# Nanobody design against a carboxypeptidase regulatory-like domain

The target is a carboxypeptidase regulatory-like domain-containing protein from Flavobacteriaceae, possibly just one domain of it. The binder is a 113-residue nanobody.

Target sequence: MRQLSFLLILAVICSCNKNNNDDGAIFCTEEFVYGLQVTVRDANTSAVLTAGEVTVTVTDGNYSETLEFFDTVFLGAGERAGNYIITISGSNYQTFNSNTVTVSRTEDDCHVITEVLAFTVQPN

Starting nanobody: QVQLQESGGGLVQAGGSLRLSCAASGNIRRFNYMGWYRQAPGKEREFVAAIYTYAPPTYADSVKGRFTISRDNAKNTVYLQMNSLKPEDTAVYYCASDALDYWGQGTQVTVSS

This is the structural model for those sequences.
């Protein structure tokens, strides 16, 4: 299954999608998946930190992105696999840098697999 | 949904060593953070050490060079090796997971002079 490419007429329309049925073709769902979900807390108080308190930036070589804060987590790397360094900074906090966080794609290459992460940061 | 069980505390003479363990169980989706905190009587809880999947471990200045945090991912267990113990290390030691969402019950460490 995967083989819309051999049916040149149909393969021109589909590159590689997953819809997982018995037709023998792979079609991707249209959901949007974030590659990074990051919770940040104050190391001393355990308080969840917001975009008003810290900035979460990720890099993958020349690629750079500031994660968006929603509710209690920072989100980003939407549908983008990569090897990310996460930097957390704020005026009241020591800057924190991660090791490489690899965001991978699903086996069918349709979406990324969300890396759900939590970090504490040290106040100044 | 997550339970943390500390063990390994006890009474030890100054200069001695103890190894604390923190076993995590329950519905842990991703096990990227574990930390140790301690609280002496009449004092505020203070940070000791943290271990991450995606960052170097961090230590409080008061324990650097004496304490080492490590983990066994197959067992969902984090260890705190405490060497060159001092009376001021006397405290209840707590582990925390998922950046402080879950806390254990604590294990007493008493360092006698």
């Amino acid at each position: 299954m995967r083989q819309l490419s051999f049916l040149l007429i149909l393969a021109v329309i589909c590159s590689c999608n997953k819809n997982n049925n018995d037709d023998g073709a792979i079609f991707c769902t249209e959901e949007f998946v974030y590659g990074l979900q990051v919770t940040v807390r104050d190391a001393n108080t355990s308080a969840v930190l917001t975009a008003g308190e810290v900035t979460v930036t990720v890099t993958d070589g020349n690629y750079s992105e500031t994660l968006e804060f929603f509710d209690t987590v920072f989100l980003g790397a939407g549908e983008r696999a990569g090897n990310y360094i996460i930097t957390i900074s704020g005026s009241n906090y020591q800057t924190f840098n991660s090791n490489t966080v690899t965001v991978s794609r699903t086996e069918d290459d349709c979406h990324v697999i969300t890396e759900v992460l939590a970090f504490t940061v040290q106040p100044n | 949904q997550v339970q943390l069980q500390e063990s390994g505390g006890g009474l030890v003479q100054a200069g001695g060593s103890l190894r604390l363990s923190c076993a995590a169980s329950g519905n842990i989706r991703r096990f990227n953070y574990m930390g140790w905190y301690r609280q002496a009587p009449g004092k505020e809880r203070e940070f000791v050490a943290a271990i991450y999947t995606y960052a170097p471990p961090t230590y409080a200045d008061s324990v650097k060079g004496r304490f080492t945090i490590s983990r066994d991912n197959a067992k969902n267990t984090v260890y705190l090796q405490m060497n060159s113990l001092k009376p001021e290390d006397t405290a209840v030691y707590y582990c925390a997971s998922d950046a402080l969402d879950y806390w254990g019950q604590g294990t007493q460490v008493t360092v006698s002079s």

The site centres on the target strand E115–T120, with target T39, R41, F96–V101 and Q122 around it. The nanobody meets it with its three binding loops, CDR1 to CDR3, and part of its framework.

All structures, and all judgements of whether a change strengthens, weakens or preserves binding, are computed rather than measured. Numbering is sequential along each chain, not by an antibody scheme, and residues belong to the binder unless marked as the target's.

## Trial 1: P57T+A99L

Predicted binding after P57T+A99L is worse than that of the current lead, the starting design. In CDR3, A99 rests against target R41 and A118 and hydrogen-bonds to the arginine through its backbone, while P57 in CDR2 makes no lasting contact. The variant cannot be placed reliably, so the cause is unclear.

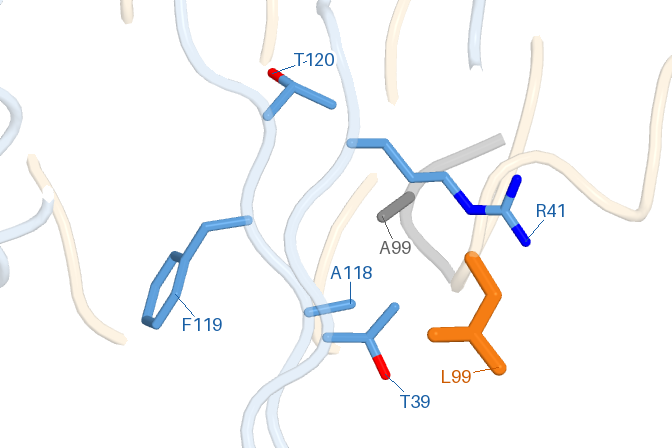
A99L near target T39, R41 and A118, with the old side chain gray, the new one orange and target residues blue. Each close-up shows one of several predicted models, with close polar atoms joined by dashes; a bond that most other predictions lack is treated as absent in the text.

## Trial 2: D98G+A99L

With D98G+A99L, the binder is predicted to hold the target less tightly. D98 in CDR3 only grazes target A118. Glycine removes its charge while leucine enlarges its neighbour, but no dependable structure shows which matters.

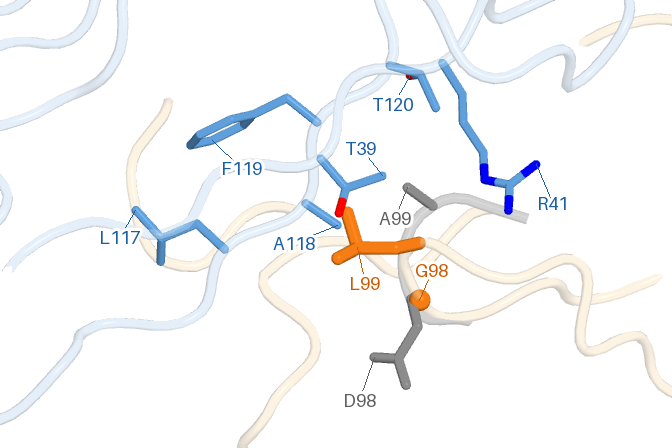
D98G+A99L laid onto the earlier pose, near target T39, R41 and A118.

## Trial 3: Y33E+Y59T

The prediction for Y33E+Y59T is impaired binding. Y33 in CDR1 lies against target T120, whereas Y59 in CDR2 has no regular partner. Both aromatic rings go, and where their replacements sit is uncertain.

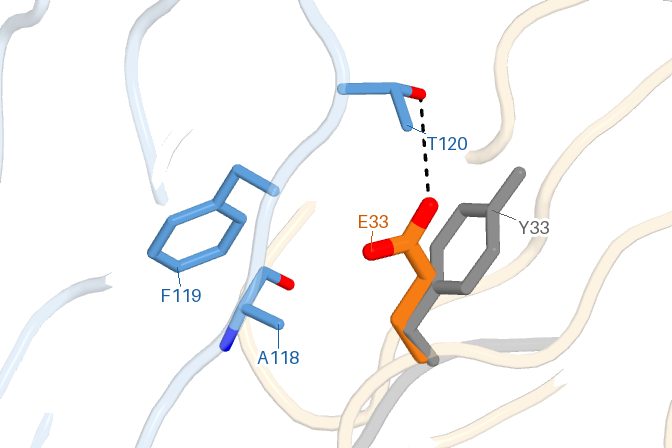
Y33E beside target A118, F119 and T120.

## Trial 4: R30Q+Y33I+Y54N+A99L

Against the current lead, the R30Q+Y33I+Y54N+A99L variant is modelled to bind more weakly. Glutamine cannot reproduce the salt bridge from R30 in CDR1 to target E115. Asparagine lacks the ring that Y54 in CDR2 lays on target V101 and L117. Either loss may contribute, though the new contacts are unresolved.

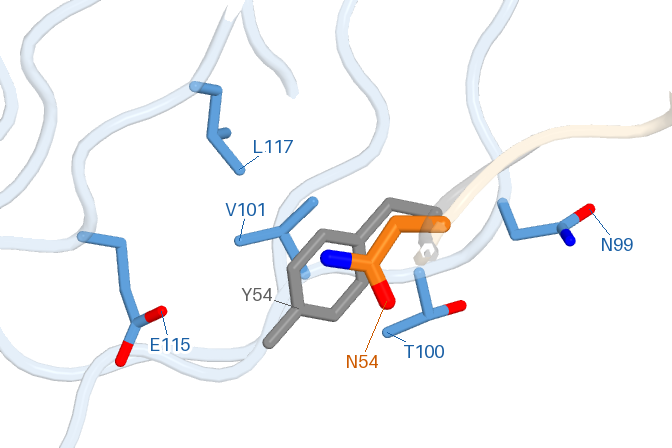
Y54N near target V101, E115 and L117.

## Trial 5: N32Y+Y33H

Compared with the current lead, N32Y+Y33H produces looser predicted binding. The original CDR1 pair touches target L117 and T120. Tyrosine may be too bulky at position 32, but no reliable pose confirms this.

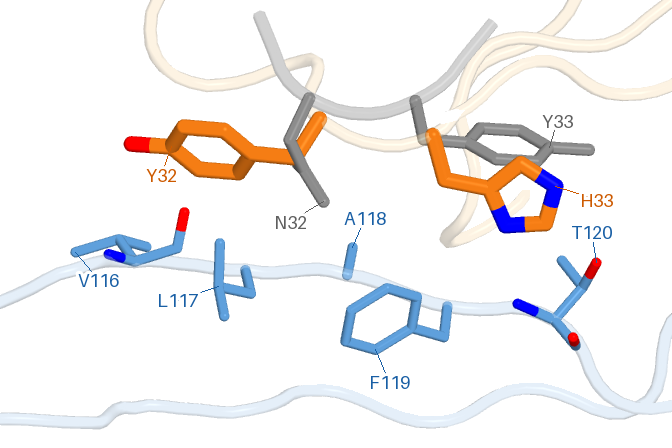
N32Y+Y33H laid onto the earlier pose, along target V116–T120.

## Trial 6: R30K+Y54I

Given R30K+Y54I, binding is expected to diminish. Lysine keeps the positive charge, but isoleucine has neither the ring of Y54 nor a hydroxyl to offer target E115. The variant's placement is doubtful, so a preference for a ring here is only an inference.

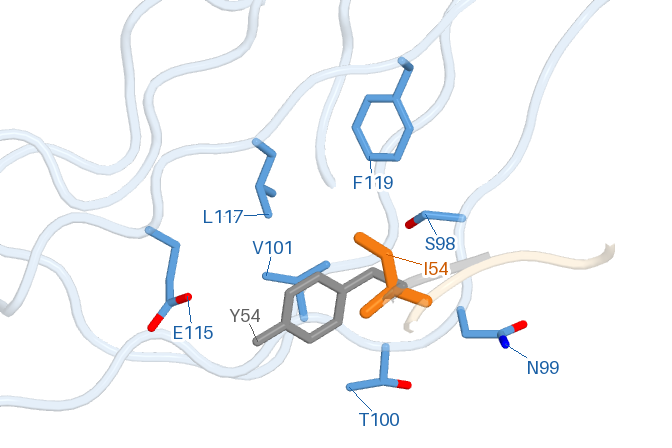
Y54I among target N99, V101, E115 and L117.

## Trial 7: P56K+A99N

Computed binding after P56K+A99N is worse than that of the current lead. P56 in CDR2 brushes target N97 and N99, and A99 sits against target R41 and A118. Both become larger and more polar, with no trustworthy structure to explain the decline.

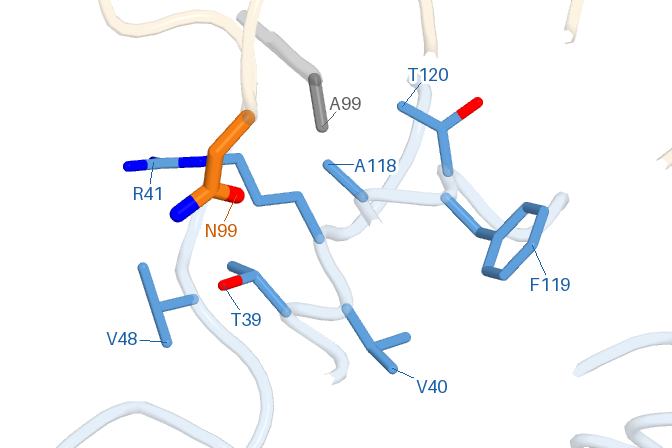
A99N laid onto the earlier pose, near target T39, R41 and A118.

## Trial 8: Y33E+P56S+Y59T+A99L

With Y33E+P56S+Y59T+A99L, the binder is predicted to bind more tightly, and it becomes the current lead. Where Y33 simply leaned on target T120, E33 hydrogen-bonds to its backbone and side chain, both suitable donors for a carboxylate. L99 reaches target T39 and keeps the backbone bond to target R41. S56 only skims target N99, and T59 finds no stable partner.

In the framework, F47 gains contact with target T120 and Y37 leaves target A43. Y52 in CDR2 loses its bond to the side chain of target T120. Three of these substitutions appeared in earlier losing variants, which suggests that their value depends on the combination.

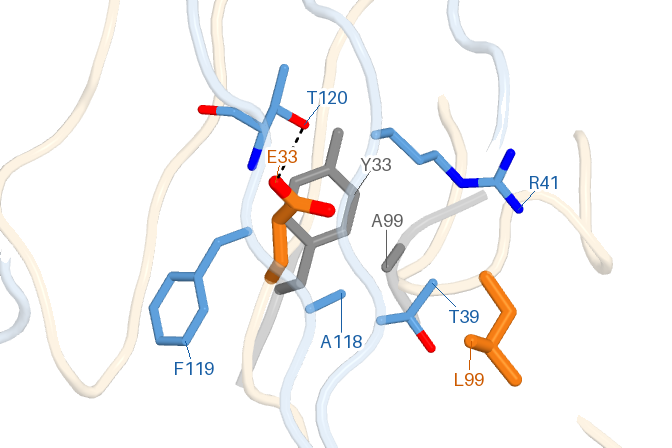
Y33E+A99L near target T39, R41 and T120, with the old binder laid onto the new pose.

## Trial 9: R30K+Y52F+Y54G+D98G

The prediction for R30K+Y52F+Y54G+D98G is severely impaired binding. R30 and D98 make no lasting contact in the current lead, so suspicion falls on the tyrosines, although no pose is dependable. Phenylalanine lacks the hydroxyl that presumably links Y52 to the backbone of target T120, and glycine leaves nothing to cover target V101 and L117.

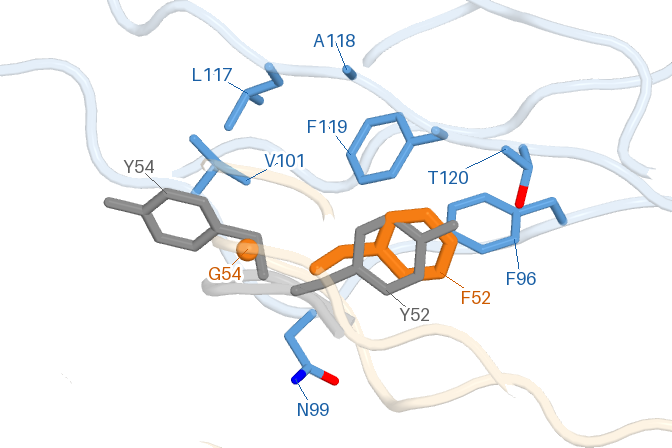
Y52F+Y54G near target V101, L117, F119 and T120.

## Trial 10: E33G+Y52I+Y54L+D98E

Against the current lead, the E33G+Y52I+Y54L+D98E variant is modelled to bind far more weakly. It has no settled pose. Neither glycine nor isoleucine can replace the side-chain hydrogen bonds of E33 and Y52 to target T120, a plausible cost alongside losing the Y54 ring.

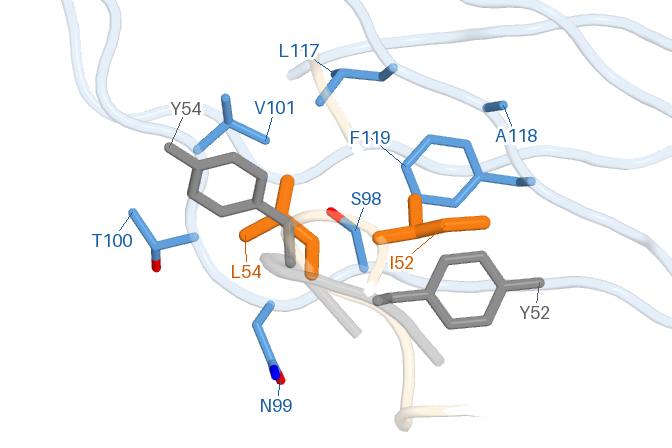
Y52I+Y54L near target V101, L117 and F119.

## Trial 11: R30L+N32E+Y52M+L100Y

Compared with the current lead, R30L+N32E+Y52M+L100Y produces looser predicted binding. E32 loses the hold that N32 had on target L117 and the backbone of target A118. M52 still touches target F119 but drops the bond to target T120, Y100 gives up L100's contact with target R41, and position 30 stays unengaged.

The nanobody shifts, and the hydrogen bonds of E33 and L99 break. New contacts, including Y37 with target S46 and Y54 with target F119, apparently fail to compensate.

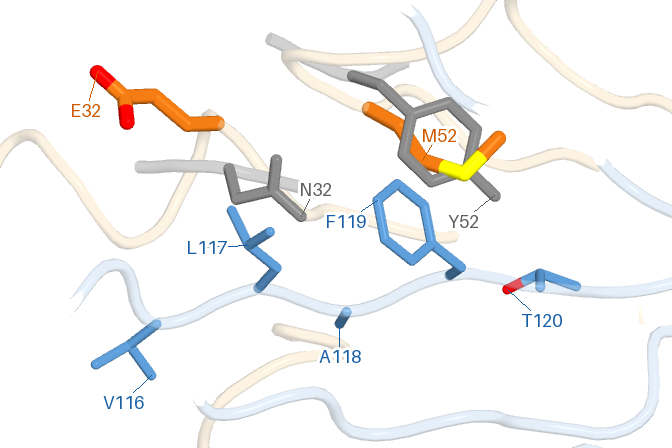
N32E+Y52M along target V116–T120.

## Trial 12: N32T+Y52N+Y54D+L100V

Given N32T+Y52N+Y54D+L100V, binding is expected to fall sharply. Small polar groups replace the two rings covering target V101, L117 and F119. That is probably a poor match for a hydrophobic surface, though the resulting arrangement is unknown.

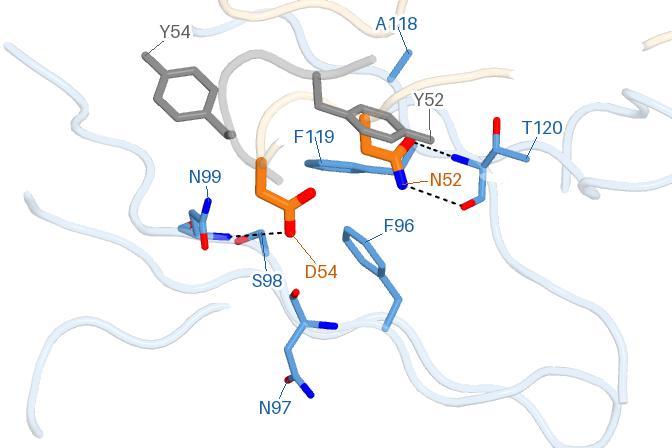
Y52N+Y54D near target F96, N99 and F119.

## Trial 13: S56D+D98G

Predicted binding after S56D+D98G is far better than that of the current lead, and both substitutions carry forward. D56 grazes target N99 just as serine did. G98 lightly touches target R41 and A118, where aspartate had no lasting contact, and T58 in CDR2 now meets target Q122.

These small changes hardly explain so large a gain. Glycine may let CDR3 settle more comfortably, but it also features in two losing variants, and neither substitution is tested alone.

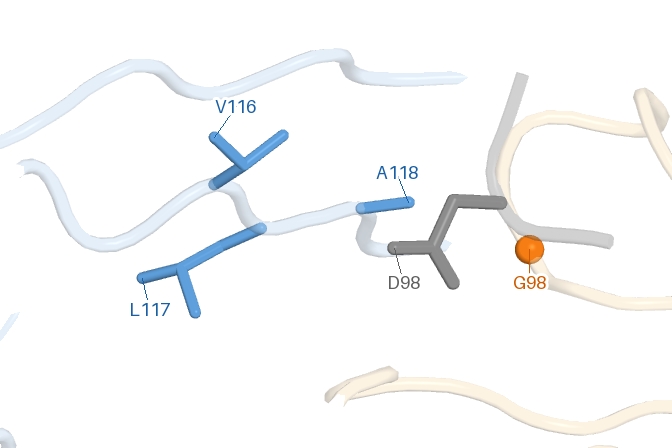
D98G beside target V116, L117 and A118.

## Trial 14: E33L+Y54D

With E33L+Y54D, the binder is predicted to bind much less tightly. Leucine cannot make E33's hydrogen bonds to target T120, and aspartate would bring charge to target V101 and L117. Both look mismatched, but no reliable structure separates their effects.

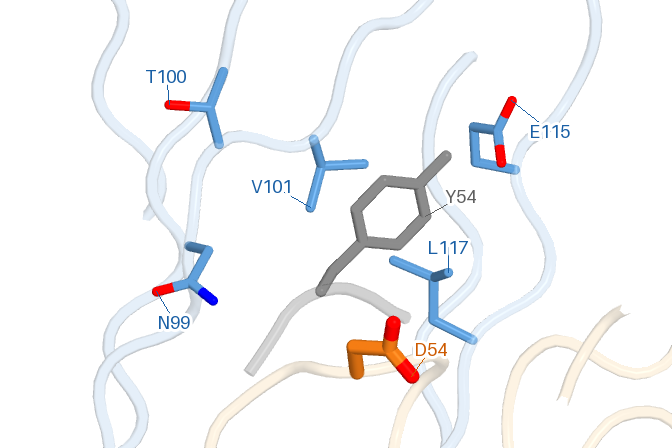
Y54D laid onto the earlier pose, near target V101, E115 and L117.

## Trial 15: Y54A+T59N+L99Y+L100S

The prediction for Y54A+T59N+L99Y+L100S is impaired binding. A54 and N59 keep their backbone bonds to target N99 and Q122, but A54 touches target F119 instead of target V101 and L117. S100 scarcely reaches target R41, and T58 leaves target Q122.

Y99 trades target T39 for target V116 and A118, including a hydrogen bond to the valine's backbone, and D56 gains a bond to target N99. The lost packing seems to outweigh these additions.

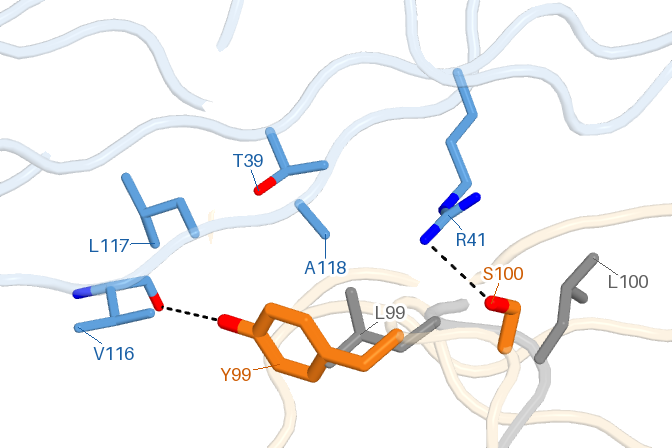
L99Y+L100S near target T39, R41, V116 and A118.

## Trial 16: Y52R+L99Y

Against the current lead, the Y52R+L99Y variant is modelled to bind far more weakly. No credible pose emerges. Since Y99 was accommodated in trial 15, the likelier cause is charged arginine replacing the ring against target F96 and F119.

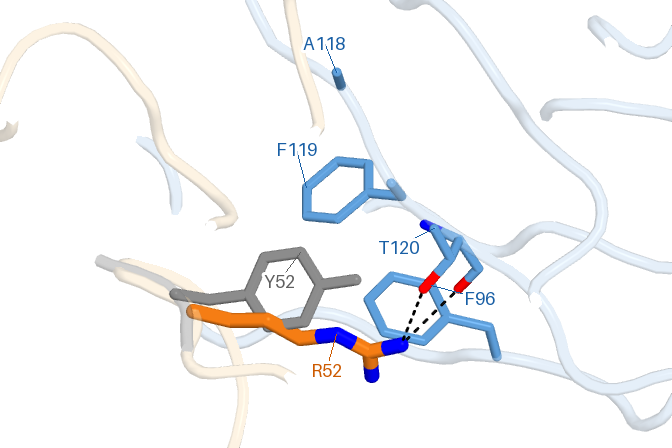
Y52R near target F96, F119 and T120.

## Trial 17: N32S+Y52L+T58H+T59S

Compared with the current lead, N32S+Y52L+T58H+T59S produces much looser predicted binding. Leucine is hydrophobic but cannot supply Y52's bond to the backbone of target T120, and histidine adds bulk beside target Q122. With the variant's position uncertain, both remain possible causes.

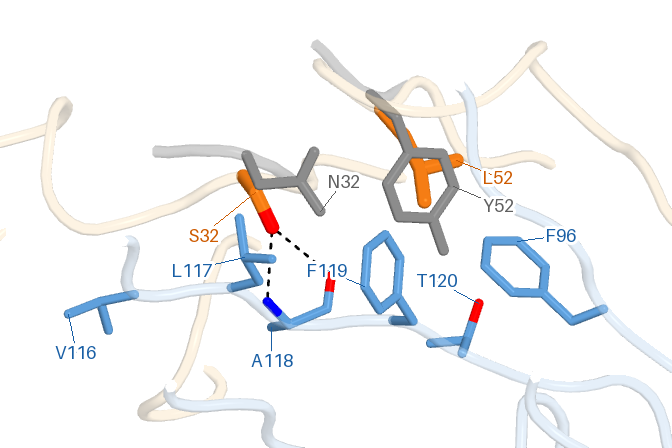
N32S+Y52L near target F96 and L117–T120.

## Trial 18: N32S+Y54H+D56Q+T58S

Given N32S+Y54H+D56Q+T58S, binding is expected to be essentially unaltered, and the current lead stays. S32 loses target F119 but retains target L117 and the bond to the backbone of target A118. H54 reproduces tyrosine's contacts with target N99, V101 and L117, suggesting that a smaller ring suffices. Q56 remains peripheral, and S58 only brushes target Q122.

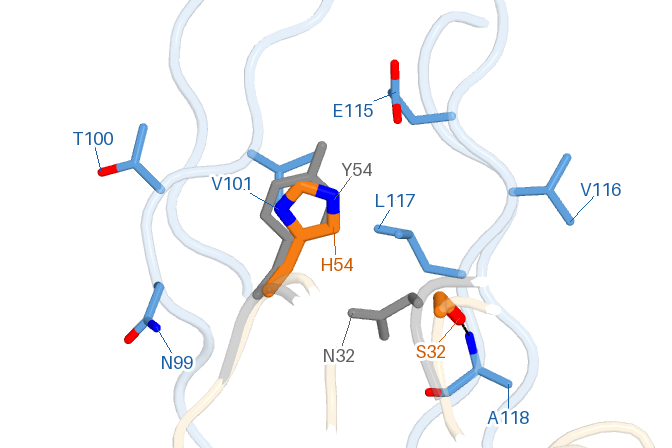
N32S+Y54H near target N99, V101, L117 and A118.

## Trial 19: N32V+T58I

Computed binding after N32V+T58I is far worse than that of the current lead. N32 bonds to the backbone of target A118, and T58 rests on target Q122. Nonpolar replacements may suit these polar partners poorly, though the variant cannot be positioned with confidence.

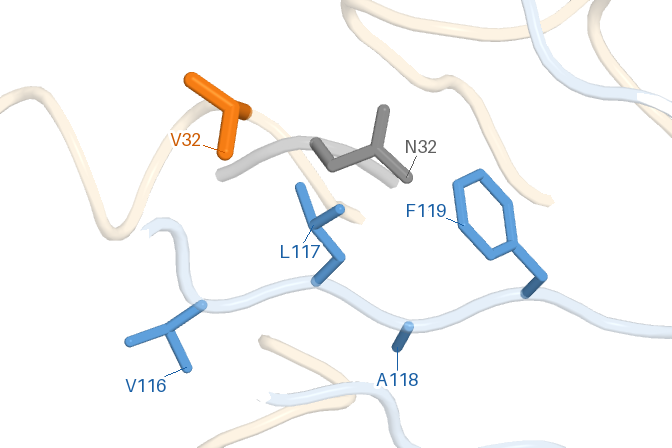
N32V beside target L117, A118 and F119.

## The best design

The best design comes from trial 13 and carries Y33E+P56D+Y59T+D98G+A99L. It is predicted to bind far better than the start, with moderate confidence in its modelled interface.

Final sequence: QVQLQESGGGLVQAGGSLRLSCAASGNIRRFNEMGWYRQAPGKEREFVAAIYTYADPTTADSVKGRFTISRDNAKNTVYLQMNSLKPEDTAVYYCASGLLDYWGQGTQVTVSS

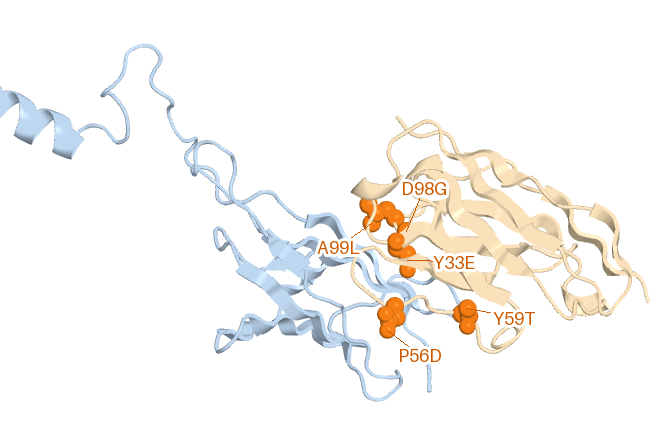
The final complex, with the target pale blue, the binder pale orange and side chains that differ from the start as orange spheres.

## What this target wants from a binder

The predictions favor hydrogen bonds to the target strand's backbone, flanked by aromatic packing. No substitution is tested alone, so each positional preference is an inference.

In CDR1, they favor a small polar residue at 32, asparagine or serine, to bond with target A118, and glutamate at 33, in the right combination, to bond with target T120. In CDR2, tyrosine at 52 both covers target F96 and F119 and bonds to target T120, and every variant replacing it fares worse. Position 54 suits a ring, tyrosine or histidine, over target V101 and L117, while its backbone pairs with target N99.

Around this core, F47 meets target A43 and T120, A55 meets target F96, and T58 and T59 engage target Q122. In CDR3, leucines at 99 and 100 rest on target T39 and R41. D56 and G98 are favored together despite little direct contact.

The predictions argue against replacing Y52, removing the ring at 54, putting charge on the hydrophobic patch, placing bulky or β-branched residues at 32, or making position 33 nonpolar.